Biochemist: Which surface of the target, an ASCH domain-containing protein, does this 70-residue minibinder cover? These are the starting sequences.

Target: MILGFSTVFPWGGKEPKFTHFPQKILDGRKIHTARIDEHDRWRPGRIIQFSIGVRTRNYKQFALGRCNRASQLIIDPNKERVSISFGETVYRGAGVLEFAKNDGFDSLEDFWRWFNKPFEGKLIYWTLFENGSVKDE

Binder: QFLKFKFEGEADADAADMLFVSLLTAYQEKGRKDPELREQYLSLLDQYKAFAEKNPEYAEDYEDFAGAIQ

The two are predicted to dock like this:
Amino acid sequence: MILGFSTVFPWGGKEPKFTHFPQKILDGRKIHTARIDEHDRWRPGRIIQFSIGVRTRNYKQFALGRCNRASQLIIDPNKERVSISFGETVYRGAGVLEFAKNDGFDSLEDFWRWFNKPFEGKLIYWTLFENGSVKDE
Amino acid sequence: QFLKFKFEGEADADAADMLFVSLLTAYQEKGRKDPELREQYLSLLDQYKAFAEKNPEYAEDYEDFAGAIQ
């Protein structure tokens, strides 16, 4: 399955603010991502094609891996709360920073700008394949 | 010589996803000008479209692959 990542934040205005999500994935700073999964397609064992420029002529796979966990995820910006696996793990207020950094955000400000509406879906974790990285051109 | 891909389930769809990316990567390495690679990709895309029409959970994947070849 393709897992696409944005390289710029939508609020950068005239000067792009880069996400650096591909490099953060490759070096282990980003260890999970949130996706809507209404058809329950994200499950342990699923092959992941980590990509940028999805639906464009600039499409590029930058890594290959396998889903090792897909947990139920609720993010509530109004309560500053993140719930994983139906509340088995919960982050609140300032405690959300740990989750946000593991999701590839450098600050809570960026995280809440990204998740500015209630989210429900899957928290996808992976193991990268050895030599799964695509060399830069 | 176009590949025929049999879509009988999730594993076949995953194999198609890998083939799309392989064809697209090769096409891009050749400056997006190789007509045989483009034809192989478009043939697979037509088969995937038919599969996605019967299996709506794959409709988004079809749109992703269709957009990438334009």

Structural biologist: It covers several strands, including the target's N-terminus, and neighboring loops rich in arginine. Binder helices 1 and 3 make most of the contacts. All structures and outcomes here are computed, so they are plausible but unconfirmed by measurement.

Biochemist: Take each binder mutant against the baseline, the best design so far. What happens with p.Asp14Asn, p.Asp61Glu and p.Asp64Ala together?

Structural biologist: They are predicted to weaken binding. Originally, Asp14 in helix 1 forms a salt bridge with target Arg46, while Asp61 and Asp64 in helix 3 pair with target Arg41 and Arg55. The mutant has no reliable pose, and no single substitution can be blamed.

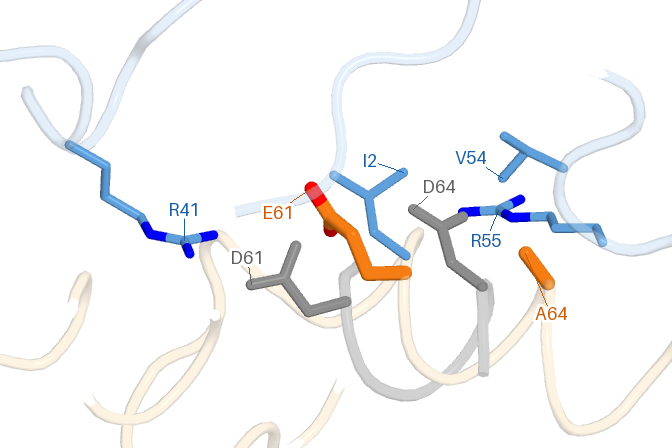
Substitutions p.Asp61Glu and p.Asp64Ala, overlaid on the earlier pose near target Arg41 and Arg55, with old side chains gray, new ones orange and target residues blue. These views use one predicted model apiece and draw its polar contacts as dashes; the text goes by what most predictions agree on, which may be fewer bonds.

Biochemist: And p.Asp64Arg?

Structural biologist: Computed binding goes down. Asp64 lies against target Val54 and pairs with Arg55, so an arginine probably brings like charges together. The model cannot place this mutant with confidence.

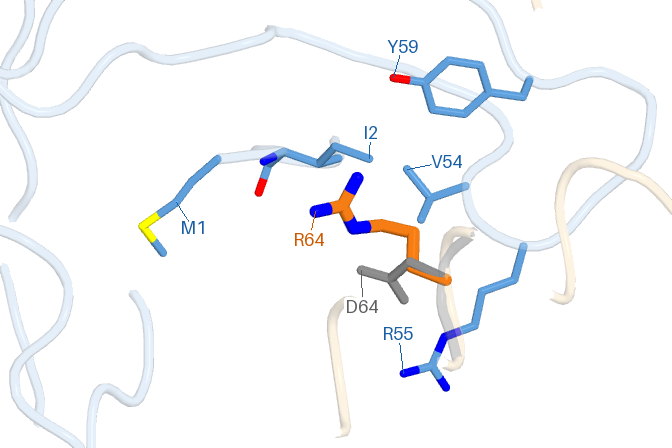
Substitution p.Asp64Arg, overlaid on the earlier pose near target Val54 and Arg55.

Biochemist: What about p.Asp14Asn alone?

Structural biologist: Predicted binding is about the same. Asn14 gives up the bridge to target Arg46 but hydrogen-bonds to the backbone of target Gly45 and Ile47. Binder Asp61 picks up Arg46, which may compensate. The baseline keeps Asp14.

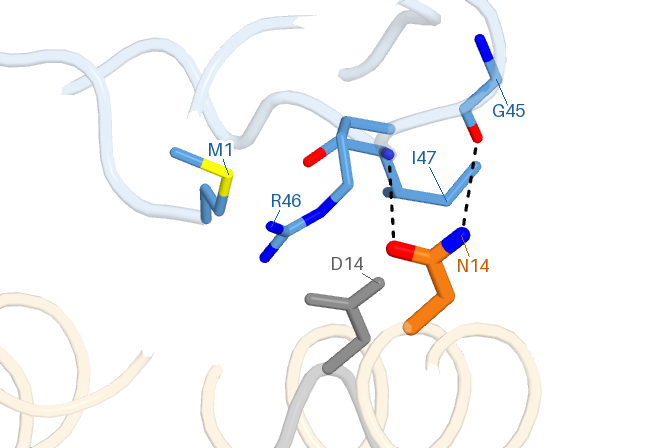
Substitution p.Asp14Asn with target Gly45, Arg46 and Ile47.

Biochemist: What does p.Gly67Ala do, in helix 3?

Structural biologist: It is predicted to boost binding and joins the baseline. Glycine only grazes the target's Arg55 loop, whereas alanine's methyl group rests against Arg55. Alanine also favors a helix more than glycine does, so both effects may contribute.

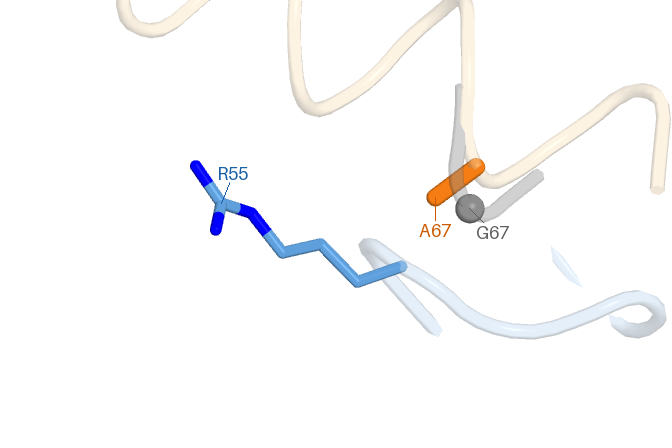
Substitution p.Gly67Ala with target Arg55.

Biochemist: And p.Leu3Ile, in the binder's N-terminal loop?

Structural biologist: That mutant comes out ahead in the prediction and becomes the baseline. Neither side chain touches the target consistently, so the contacts don't explain the gain.

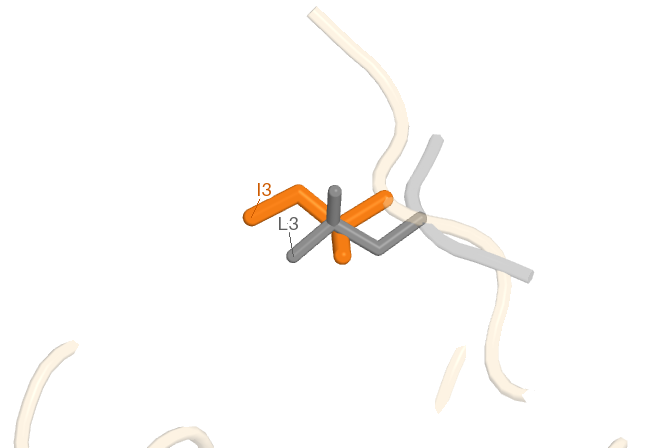
Substitution p.Leu3Ile, with no target residue close enough to draw.

Biochemist: How does p.Glu60Val fare?

Structural biologist: It is a poorer predicted binder, so Glu60 stays. This helix 3 glutamate both lies against target Arg41 and forms a salt bridge with it. Valine keeps only the packing, suggesting that negative charge is useful here.

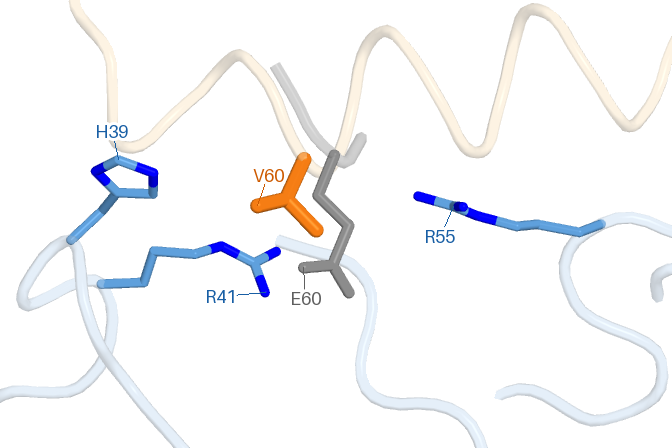
Substitution p.Glu60Val with target His39, Arg41 and Arg55.

Biochemist: Next door, what about p.Asp61Tyr?

Structural biologist: It is predicted to diminish binding sharply. Asp61 nestles against target Met1 and Ile2, hydrogen-bonds to the Ile2 backbone and pairs with Arg41. A bulky, neutral ring probably cannot do those jobs, and no dependable pose emerges.

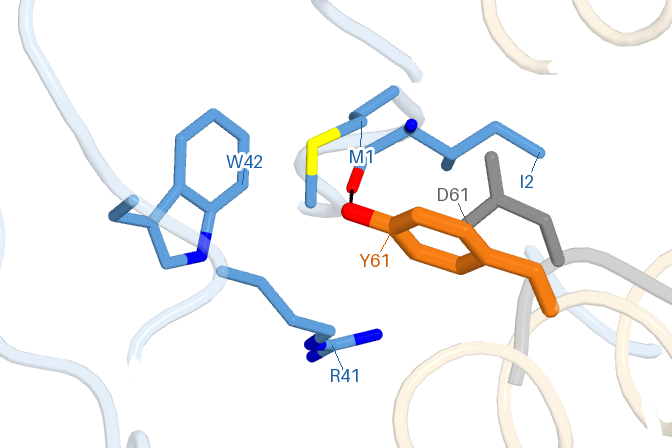
Substitution p.Asp61Tyr with target Met1, Ile2 and Arg41.

Biochemist: And p.Val21Ala, in helix 1?

Structural biologist: Computed binding drops, and the baseline stands. Val21 sits against target Gln61, whereas alanine touches target Gln49 in a shifted pose. New contacts form, including a bridge from binder Asp17 to target Arg46, but hydrogen bonds to target Gln49 and Tyr59 disappear. Valine's bulk may help seat the helix.

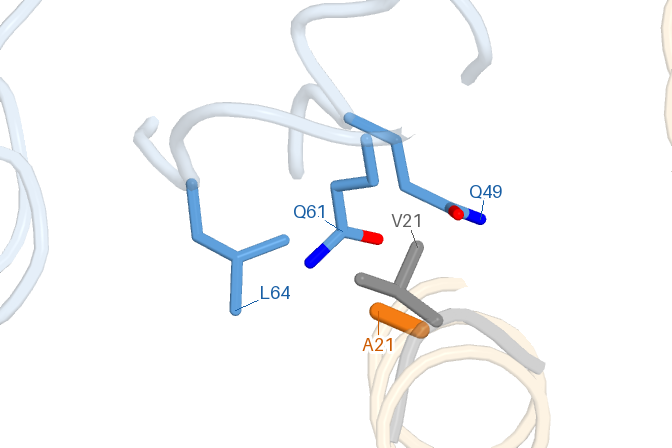
Substitution p.Val21Ala with target Gln49, Gln61 and Leu64, the old binder overlaid on the new pose.

Biochemist: What about combining p.Glu10Ala, p.Glu57Gln and p.Glu63Lys?

Structural biologist: The mutant falls far behind in the prediction. Glu10 in helix 1 and Glu57 in helix 3 each bridge to target Arg43 and Arg46. Ala10 makes no lasting contact, Gln57 rests on target His39 instead, and Lys63 scarcely reaches target Arg55, which Glu63 lay against. The pose also moves. Removing three acids beside so many arginines is a likely cause, though their shares are unknown.

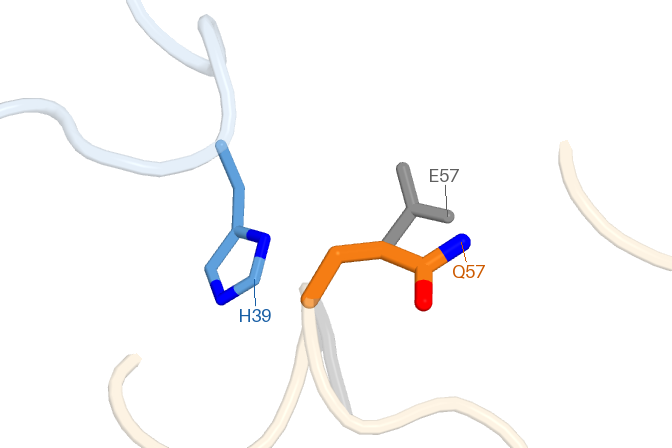
Substitution p.Glu57Gln with target His39, the old binder overlaid on the new pose.

Biochemist: And p.Asp17Leu with p.Asp64Ala and p.Ala68Leu?

Structural biologist: Computed binding hardly changes, so none is kept. In helix 1, Leu17 replaces a hydrogen bond to the target's Met1 backbone with packing against that residue. In helix 3, Ala64 loses the bridge to target Arg55, and Leu68 touches target Tyr59 as alanine did. Binder Gln28 and Ala67 each lose a contact too. Gains and losses may cancel.

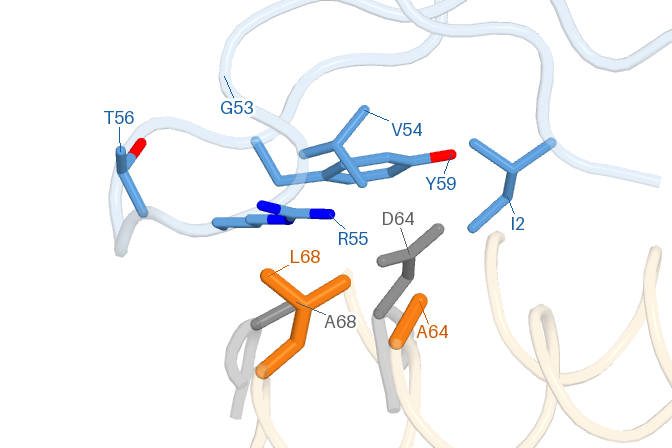
Substitutions p.Asp64Ala and p.Ala68Leu with target Ile2, Val54, Arg55 and Tyr59.

Biochemist: How about p.Asp17Met by itself?

Structural biologist: This is predicted to strengthen binding, and it carries forward. Methionine gives up aspartate's hydrogen bond to target Met1 but lies against both Met1 and Gln49, while its own backbone still bonds to Gln49. A flexible, nonpolar chain seems to suit these strands.

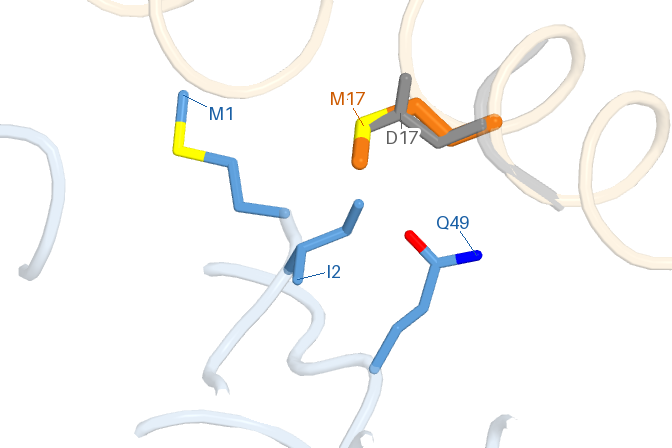
Substitution p.Asp17Met with target Met1, Ile2 and Gln49.

Biochemist: What follows from p.Ile3Leu, p.Pro35Val and p.Asp64Ser?

Structural biologist: Together they make a better predicted binder and the new baseline. Position 3, now leucine again, and position 35 in helix 2 have no stable target contact. Ser64 only brushes target Ile2, Val54 and Arg55, where aspartate packed, and binder Glu63 gains a bridge to Arg55. That bridge may help, but no one substitution can take the credit.

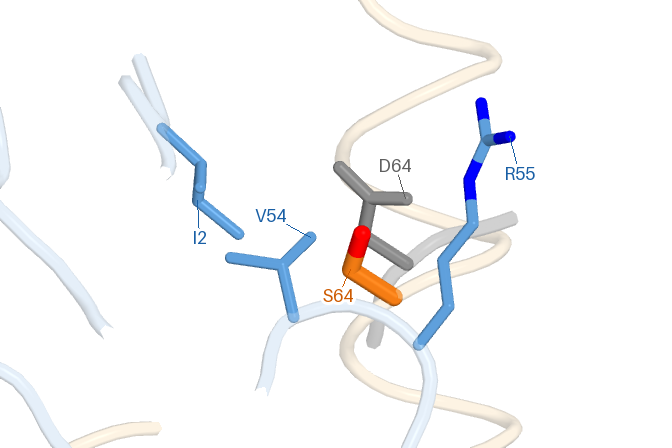
Substitution p.Asp64Ser with target Ile2, Val54 and Arg55.

Biochemist: And p.Tyr58His, in helix 3?

Structural biologist: The prediction is essentially level, and Tyr58 stays. Histidine preserves the contact with target Met1 but loses tyrosine's hydrogen bond to target Arg46, so that bond appears dispensable.

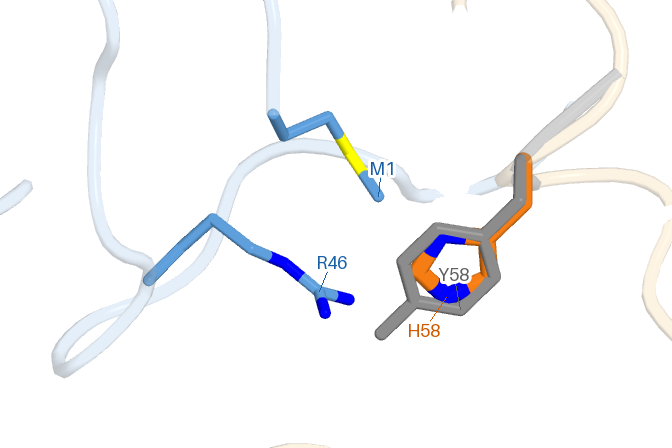
Substitution p.Tyr58His with target Met1 and Arg46.

Biochemist: What does p.Val21Lys do?

Structural biologist: Computed binding falls steeply. Valine fits against target Gln61, while the lysine mutant finds no convincing pose. A long, positive side chain may be hard to accommodate against this strand. Taken with the alanine result, this suggests a preference for a medium-sized nonpolar residue.

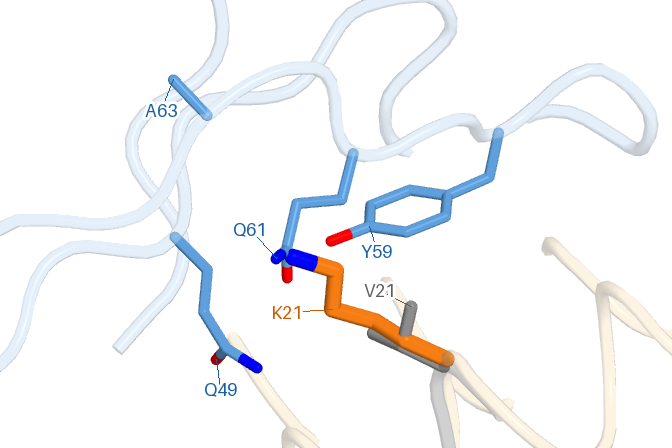
Substitution p.Val21Lys, overlaid on the earlier pose near target Gln49, Tyr59 and Gln61.

Biochemist: And p.Tyr58Ile with p.Ala68Val and p.Gln70Leu?

Structural biologist: They are predicted to weaken binding greatly. Ile58 keeps target Met1 but loses the bond to Arg46, as histidine did. Val68 touches target Arg55 and Thr56 as well as Tyr59. At the binder's C-terminus, Leu70 retains its backbone bond to target Arg57, but binder Arg32 loses its bond to that residue's backbone. The contacts don't readily explain so large a drop, though isoleucine and valine, branched near the backbone, may strain helix 3.

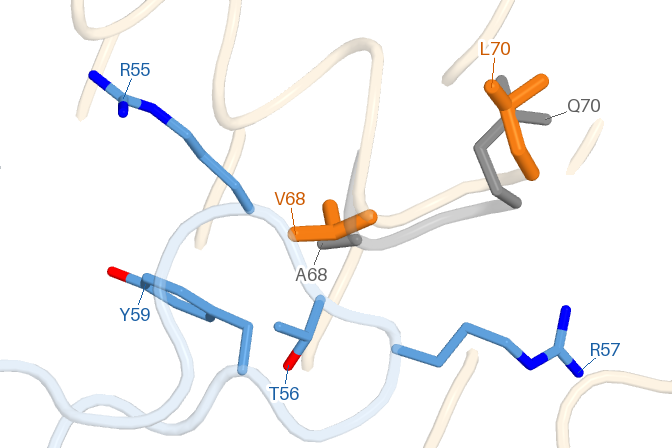
Substitutions p.Ala68Val and p.Gln70Leu with target Arg55, Thr56, Arg57 and Tyr59.

Biochemist: What about p.Met17Lys, p.Leu24Ile and p.Ser64Ala?

Structural biologist: That is a much poorer predicted binder, without a trustworthy pose. In the baseline, Met17 lies against target Met1, Ile2 and Gln49, Leu24 in helix 1 meets target Tyr59, and Ser64 makes little contact. Lysine would put a charge on a largely nonpolar patch, but this mutant alone cannot separate the three effects.

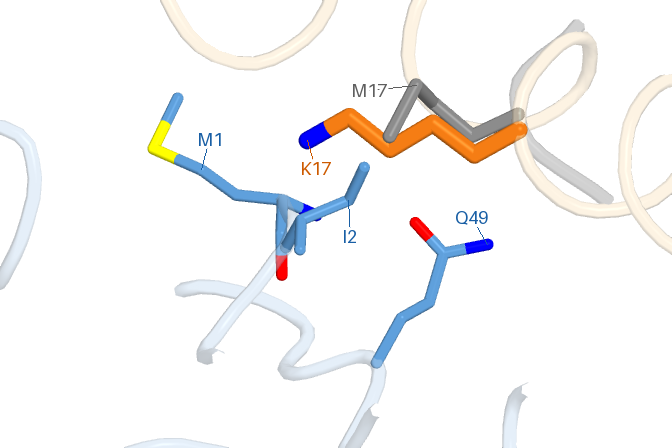
Substitution p.Met17Lys, overlaid on the earlier pose near target Met1, Ile2 and Gln49.

Biochemist: And p.Glu60Asp?

Structural biologist: Predicted binding holds roughly steady, and the baseline is unchanged. The shorter acid leaves target Arg41 and pairs with target Arg55. Unlike valine, it still forms a salt bridge, which may matter more than which arginine is the partner.

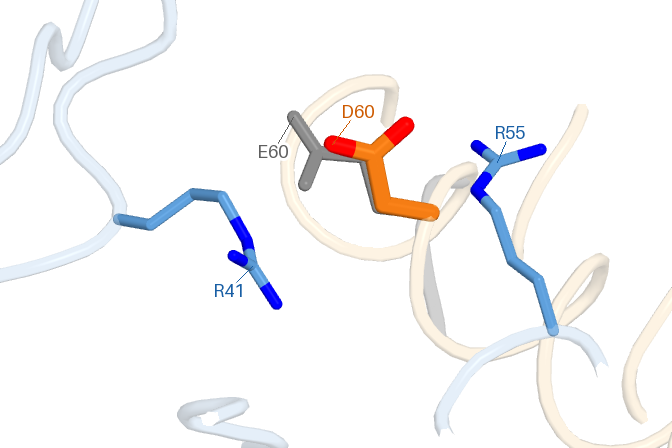
Substitution p.Glu60Asp with target Arg41 and Arg55.

Biochemist: How do p.Leu24Ile, p.Lys30Ala and p.Ser64Ala fare together?

Structural biologist: Computed binding goes up, and all three enter the baseline. Ile24 still meets target Tyr59, Ala64 remains at the fringe, and position 30 in helix 1 has no persistent contact either way. The contacts leave the gain unexplained, though losing a positive charge might suit this basic surface. Since Ile24 and Ala64 are tolerated here, Lys17 becomes the main suspect in the earlier mutant that shared them.

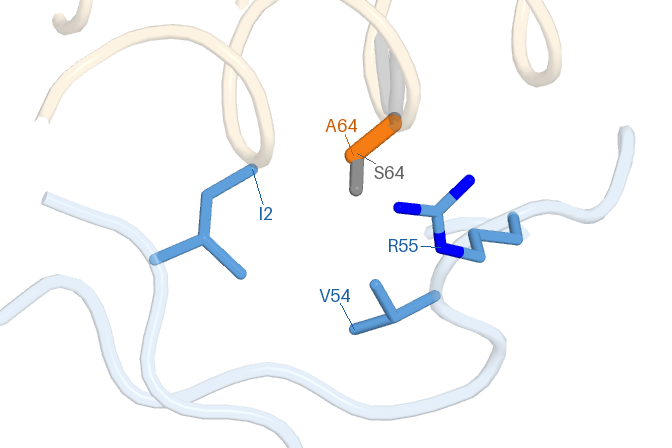
Substitution p.Ser64Ala with target Ile2, Val54 and Arg55.

Biochemist: And p.Ile24Phe?

Structural biologist: It comes out behind in the prediction, so Ile24 remains. Phenylalanine still touches target Tyr59, but binder Ala68 no longer does, and binder Gln28 and Arg32 lose their hydrogen bonds to the backbone of target Tyr59 and Arg57. The larger ring may push that loop away from its other partners.

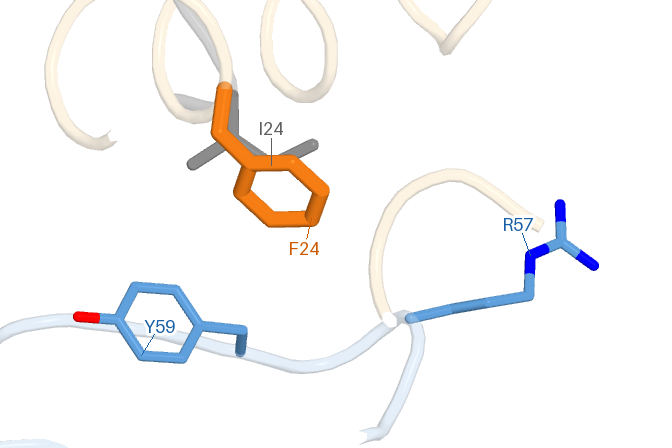
Substitution p.Ile24Phe with target Arg57 and Tyr59.

Biochemist: Which design is best overall?

Structural biologist: The one carrying p.Asp17Met, p.Leu24Ile, p.Lys30Ala, p.Pro35Val, p.Asp64Ala and p.Gly67Ala. It is a far better predicted binder than the start, and its interface is modelled with confidence.

Final binder: QFLKFKFEGEADADAAMMLFVSLITAYQEAGRKDVELREQYLSLLDQYKAFAEKNPEYAEDYEAFAAAIQ

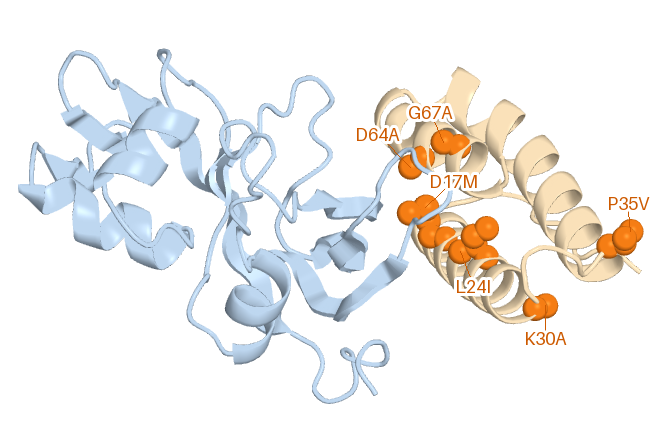
The final complex, with the target pale blue, the binder pale orange and side chains that differ from the start as orange spheres.

Biochemist: So what does this target want from a binder?

Structural biologist: The predictions favor a nonpolar center bordered by acids. On binder helix 1, that means flexible Met17 against target Met1, Ile2 and Gln49, medium-sized Val21 against target Tyr59 and Gln61, and an aliphatic residue at position 24 against Tyr59. Binder Phe65 and Ala68 also meet Tyr59, and Ala67 rests on target Arg55, while binder Gln28 and Arg32 hydrogen-bond to that loop's backbone.

Among the binder's acids, Asp61 engages target Arg41 and the Ile2 backbone, and position 60 accepts either glutamate or aspartate. Glu10 and Glu57 pair with target Arg43 and Arg46, though their individual importance is unresolved. Binder positions 14 and 64 can do without their charge, and position 58 accepts histidine.

The predictions argue against positive charge at binder positions 21 and 64, and probably 17. They also disfavor large rings at 24 and 61, shrinking Val21, and stripping away the acids that face target Arg41, Arg43 and Arg46.